Client: My target is a bacterial toxin of the RelE/ParE family, from a type II toxin-antitoxin system of the Bacteroidota/Chlorobiota group.

Target sequence: MLKVYLSPLAEKKLSLLLEFIEQQWAKKERDEFLQKVLNAFKRVATHPESCPKSDTFPNLFKCVVSKQTSFFYRFNSEELEIITVFDNRQDPHKIDSDIKKYFSQ

Starting 88-residue minibinder: MTFSDLLQFMADYGEAKANGKDGEKYYKKAKEIEKEALKEIKNDKEILKEANKIIKEADDAYNEKDGIYDYLIQLKANSLKRKFERKQ

Structure prediction before any mutation:
Amino acid sequence: MLKVYLSPLAEKKLSLLLEFIEQQWAKKERDEFLQKVLNAFKRVATHPESCPKSDTFPNLFKCVVSKQTSFFYRFNSEELEIITVFDNRQDPHKIDSDIKKYFSQ
Amino acid sequence: MTFSDLLQFMADYGEAKANGKDGEKYYKKAKEIEKEALKEIKNDKEILKEANKIIKEADDAYNEKDGIYDYLIQLKANSLKRKFERKQ
């Protein structure tokens, strides 16, 4: 099982999603969402090749958590880094822009 | 006895609890050194903000005995520790 890290971008995006869900619904829905995301992180940490490569970023992999949520990650023999977490209905150009900006910094 | 040690105790707490083990000693060790550890980073507003979020999440998980956040505490603590040590 690879050691998992959150990028600063992923930490920010996850925090924003958790806050949004709690404000729109409740703590229960926030906690259920979080559990799904964390279970997916554990799954890719154990089977890092289980998700397809990104079409836009060939050095990244894309894991679909649910109809609403996906994340991008990368890994090597020792570590797995979560690059970002996002709502599948968000503008793909914005998601790509955030990733490009993160890697240019 | 440093900020890195605080984050390591928080990560060990989260890991132990996420694996169904007793994490209480790590949580208590983290609380014991928390005040001194935070002094090390008092001038880094971004790191301090992230640290306080992890501390609040750990306190909530400990007091409420809710296991849903145990793995997240581990992830955040490990990630912030890596970020902090890279700045040193």

Where is the site?

Consultant: It spans the target's strand from K3 to L6, nearby E79, and helices carrying E11, D31, L34, L38, F41 and K42. The binder meets it mainly with helix 4. All structures and binding outcomes here come from a prediction model, not from measurement.

Client: What does the binder mutation A18S do?

Consultant: It comes out ahead in the prediction and becomes the working design. Neither alanine nor serine at this helix 1 position keeps contact with the target, so the interface doesn't explain the gain.

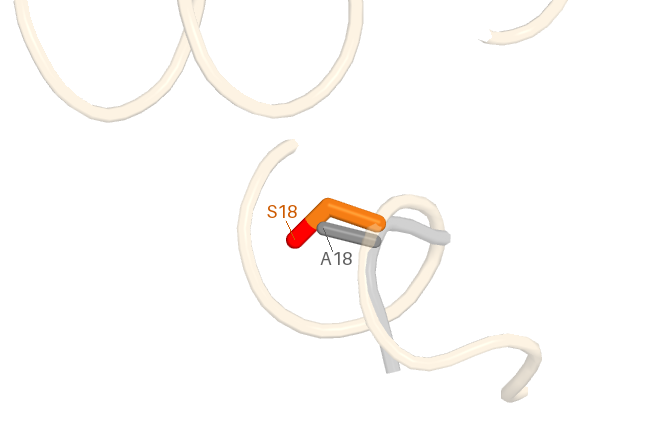
A18S, with no target residue near enough to draw; close-ups show old side chains in gray, new ones in orange and target residues in blue. Dashes in these pictures mark polar contacts in a single prediction; some don't hold up in repeat predictions, and the text doesn't count them.

Client: And S79V, in helix 4?

Consultant: Predicted affinity is far lower. Serine hydrogen-bonds to the backbone of target L6. Valine touches L6 and E11 but has no hydroxyl, which probably leaves that backbone group without a partner.

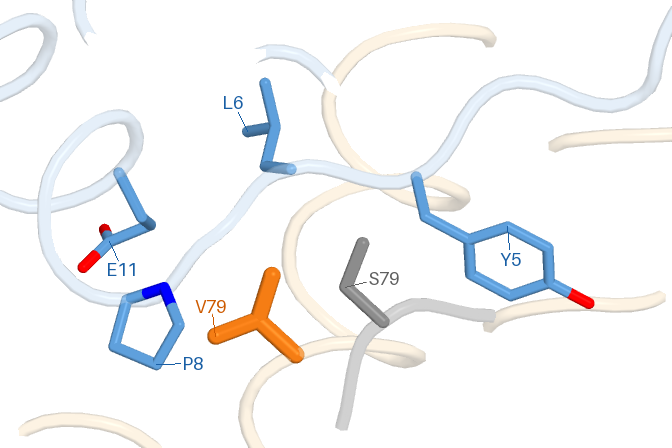
S79V beside target Y5, L6, P8 and E11.

Client: What about L75Y, a turn earlier?

Consultant: That variant is predicted to bind much more weakly. Leucine sits against target V4, L6 and F41. Tyrosine adds L38, but binder Y69 loses its hold on target R30 and L34, suggesting that the bulky ring displaces the helix.

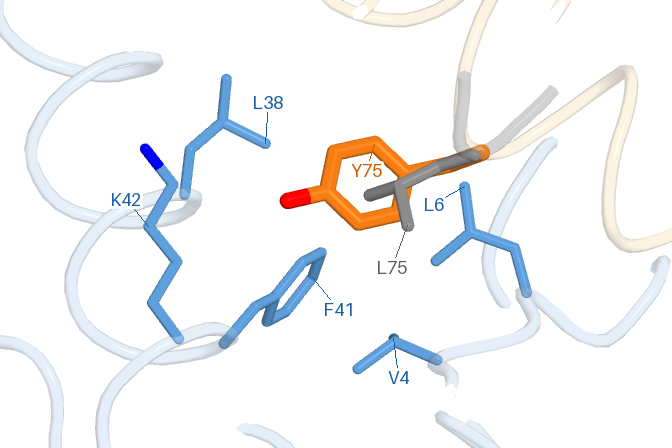
L75Y among target V4, L6, L38, F41 and K42.

Client: How does L72I fare on that helix?

Consultant: It falls far behind in the prediction. Leucine spans target L34 and L38, while isoleucine keeps only L38. Branching closer to the backbone seems to give the wrong shape for this hydrophobic patch.

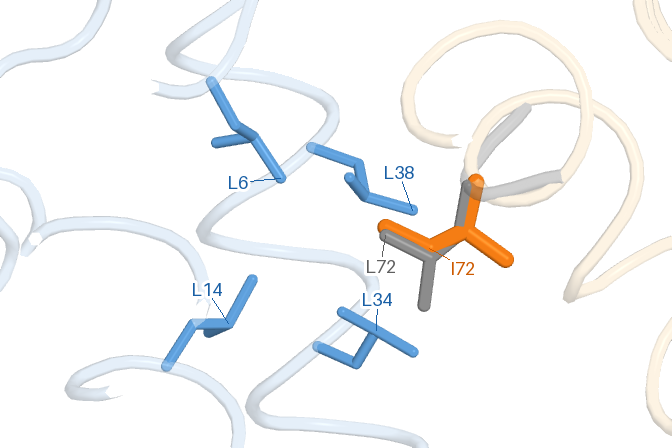
L72I near target L6, L14, L34 and L38.

Client: What happens with L75P?

Consultant: Predicted affinity drops sharply. Where leucine nestles against target V4, L6 and F41, the proline variant yields no reliable placement at all. Proline lacks a backbone NH and probably disrupts helix 4.

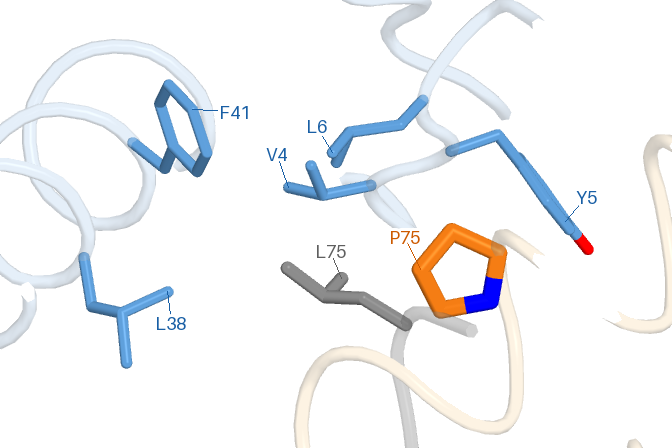
L75P with target V4, Y5, L6, L38 and F41.

Client: And Y71F, also in helix 4?

Consultant: It is predicted to bind more weakly. Phenylalanine keeps tyrosine's contacts with target L38 and K42 and adds M1, so contacts don't explain the loss. The hydroxyl may suit this partly polar spot.

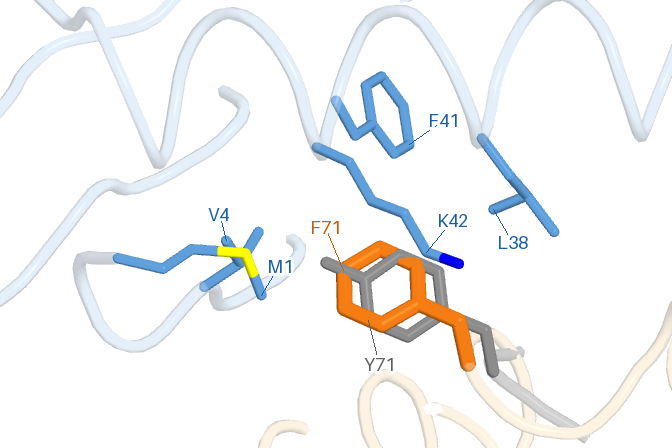
Y71F beside target M1, V4, L38, F41 and K42.

Client: What does L72A give?

Consultant: Much lower predicted affinity. Alanine loses target L34 and only grazes L38, likely leaving a gap where leucine buries hydrophobic surface.

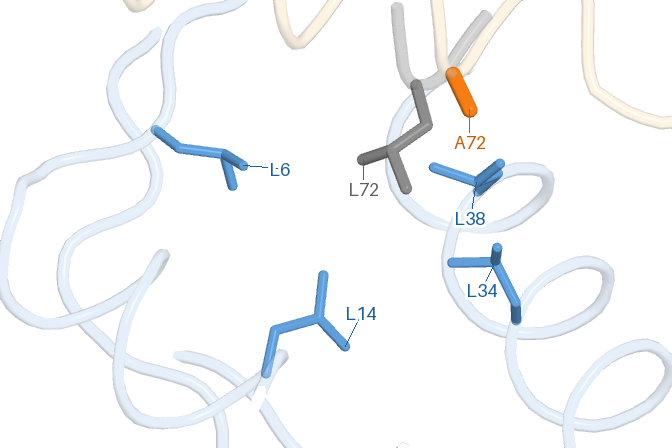
L72A near target L6, L14, L34 and L38.

Client: And Y71G?

Consultant: The variant comes out far behind in the prediction. Glycine gives up tyrosine's contacts with target L38 and K42, and binder Y69 and L72 lose packing too. The ring may steady its neighbours, and glycine also tends to loosen helices.

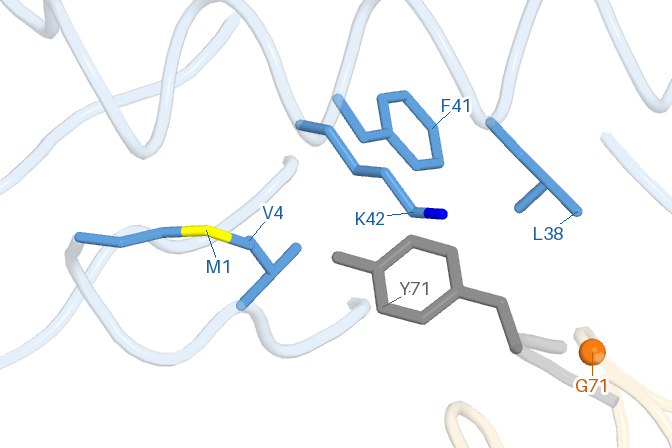
Y71G with target M1, V4, L38, F41 and K42.

Client: What about K76H, further along helix 4?

Consultant: Predicted affinity is lower. Lysine only brushes target E11, whereas histidine hydrogen-bonds to it, and binder K53 gains bonds to target E11 and S15. Those gains don't account for a loss, but mostly neutral histidine may suit this acidic neighbour less well.

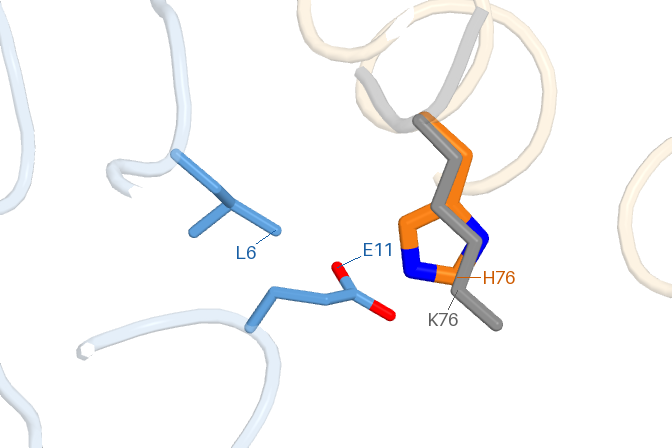
K76H beside target L6 and E11.

Client: How does Y71Q do?

Consultant: It is predicted to bind far more weakly. Glutamine retains target L38 but loses K42, and binder L72 slips off L38. A flexible amide apparently cannot replace a broad ring.

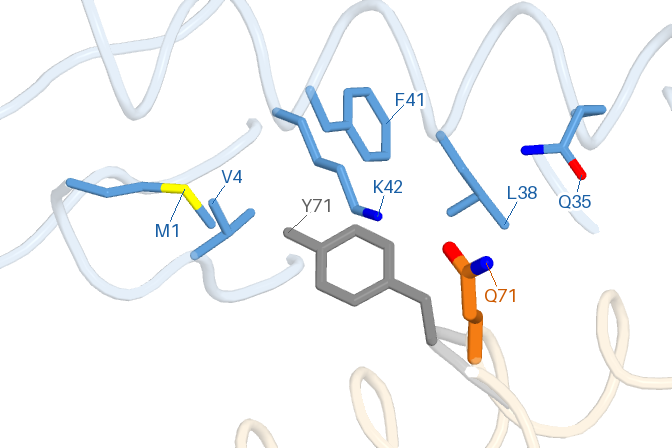
Y71Q among target M1, V4, Q35, L38, F41 and K42.

Client: And N78Y, later in the helix?

Consultant: It comes out behind in the prediction. Tyrosine keeps asparagine's contacts with target K3 and Y5 and adds a hydrogen bond to target E79. The contacts leave the setback unexplained.

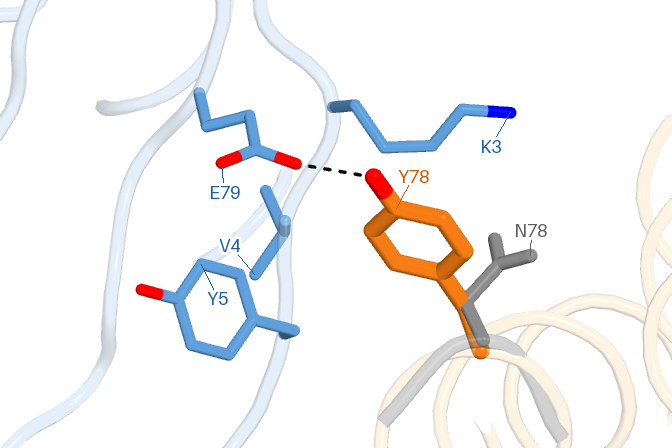
N78Y with target K3, V4, Y5 and E79.

Client: What does K76N do?

Consultant: Predicted affinity is much lower. Asparagine trades lysine's light touch on target E11 for one on L6, and binder I68 and L72 lose target L34. Giving up both length and positive charge probably hurts.

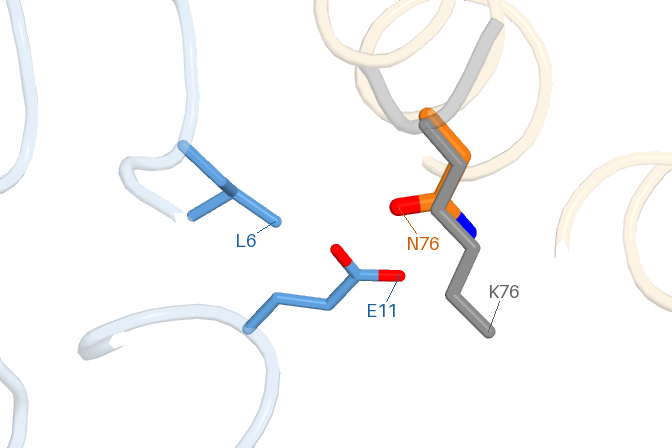
K76N beside target L6 and E11.

Client: And K76R?

Consultant: This variant is predicted to bind more tightly and joins A18S in the working design. Arginine lies along target E11, forms a salt bridge with it and hydrogen-bonds to target S15. Binder K53 engages both as well, but it also does so with histidine, so arginine's own reach and charge are the likelier cause.

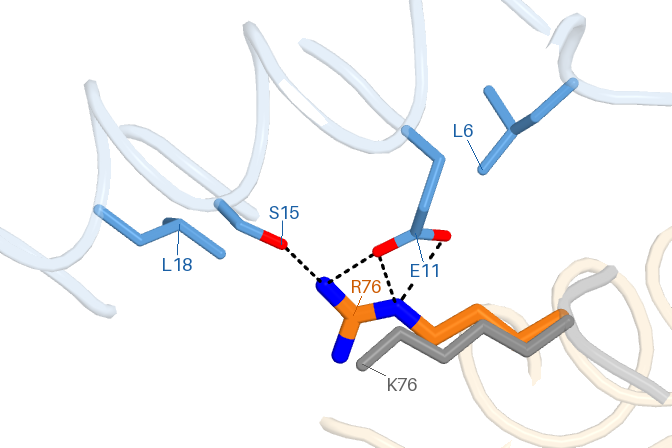
K76R with target L6, E11, S15 and L18.

Client: What about E15L, in the binder's helix 1?

Consultant: It lands behind the working design in the prediction. Neither residue holds a contact with the target, so the interface offers no explanation.

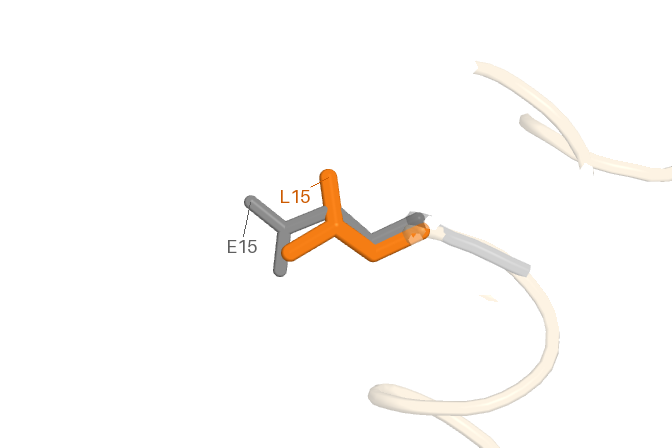
E15L, with no target residue near enough to draw.

Client: How does Y71I fare?

Consultant: Predicted affinity falls steeply. Isoleucine keeps target L38 but misses K42, while binder L72 loses L38 and Y69 loses its hydrogen bond to target D31. Despite new salt bridges elsewhere, hydrophobicity without a ring seems insufficient.

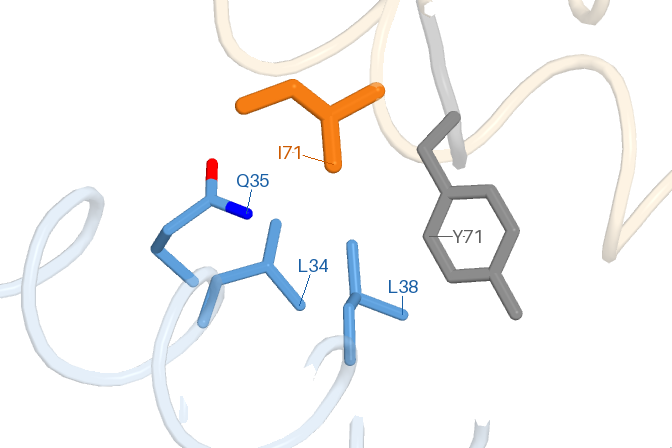
Y71I near target L34, Q35 and L38, with the old binder overlaid on the new pose.

Client: And L72V?

Consultant: It is predicted to bind much more weakly. Valine keeps target L38 but loses L34, as isoleucine does, and binder R76 loses its bond to target S15. Leucine's reach appears to help seat the helix.

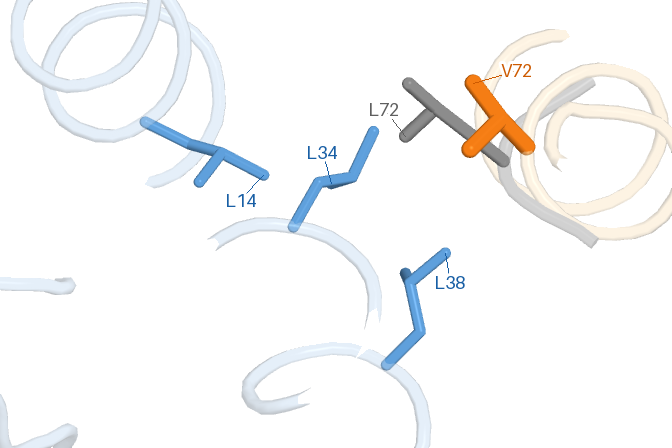
L72V beside target L14, L34 and L38.

Client: What happens with L75I?

Consultant: It comes out ahead in the prediction and is carried into the working design. Isoleucine keeps leucine's current contacts with target V4, Y5 and L6 and gives up F41, while binder Y71 gains target M1. Its shape may fit the strand better, though that is an inference.

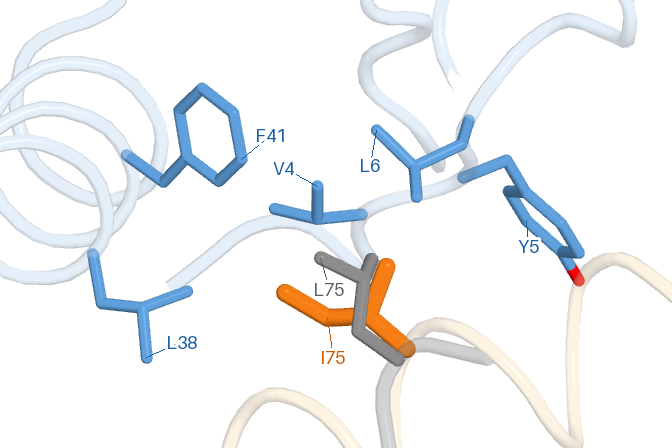
L75I among target V4, Y5, L6, L38 and F41.

Client: And I68N, in the loop before helix 4?

Consultant: Predicted affinity is essentially unchanged, so isoleucine stays. Its packing against target D31 gives way to a hydrogen bond with D31 and a backbone hydrogen bond with Q35, apparently an even trade.

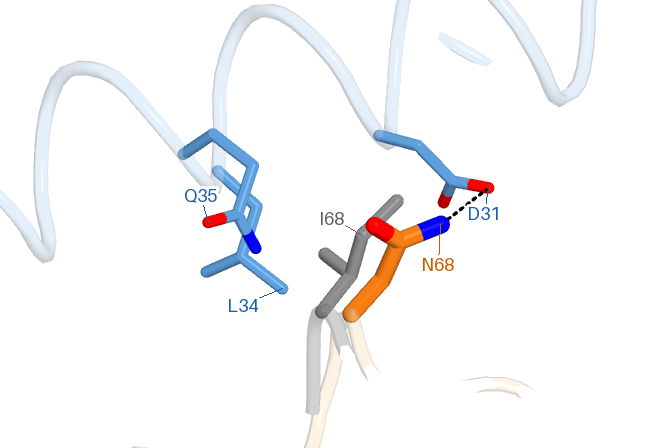
I68N beside target D31, L34 and Q35.

Client: Which design is best overall?

Consultant: The one combining A18S, K76R and L75I. It is predicted to bind far more tightly than the start, with a confidently modelled interface.

Final sequence: MTFSDLLQFMADYGEAKSNGKDGEKYYKKAKEIEKEALKEIKNDKEILKEANKIIKEADDAYNEKDGIYDYLIQIRANSLKRKFERKQ

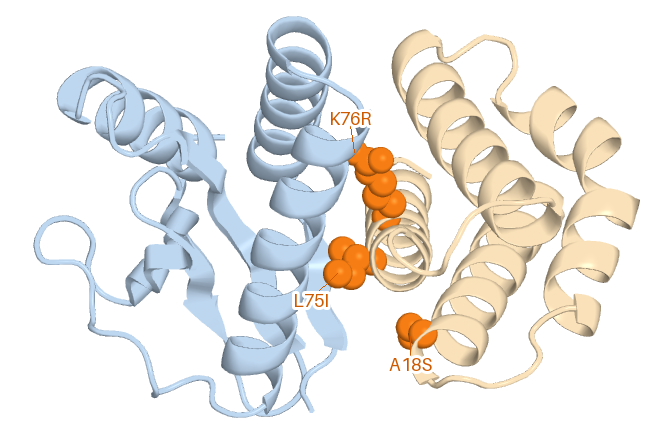
The final complex, with the target pale blue, the binder pale orange and side chains that differ from the start as orange spheres.

Client: So what does this target want from a binder?

Consultant: The predictions favor a helix with a closely fitted hydrophobic face: tyrosine at 71 against target M1, L38 and K42, leucine at 72 spanning target L34 and L38, and isoleucine at 75 along the target's strand. Around that face, they favor arginine at 76 for target E11 and S15, serine at 79 for the target's L6 backbone, and asparagine over tyrosine at 78. Binder K53, Y69 and R82 add polar contacts but are untested by mutation, and position 68 accepts isoleucine or asparagine.

They disfavor losing the ring at 71, smaller or beta-branched residues at 72, tyrosine or proline at 75, shorter neutral residues at 76, and valine at 79. Extra contacts alone are no guarantee of higher predicted affinity.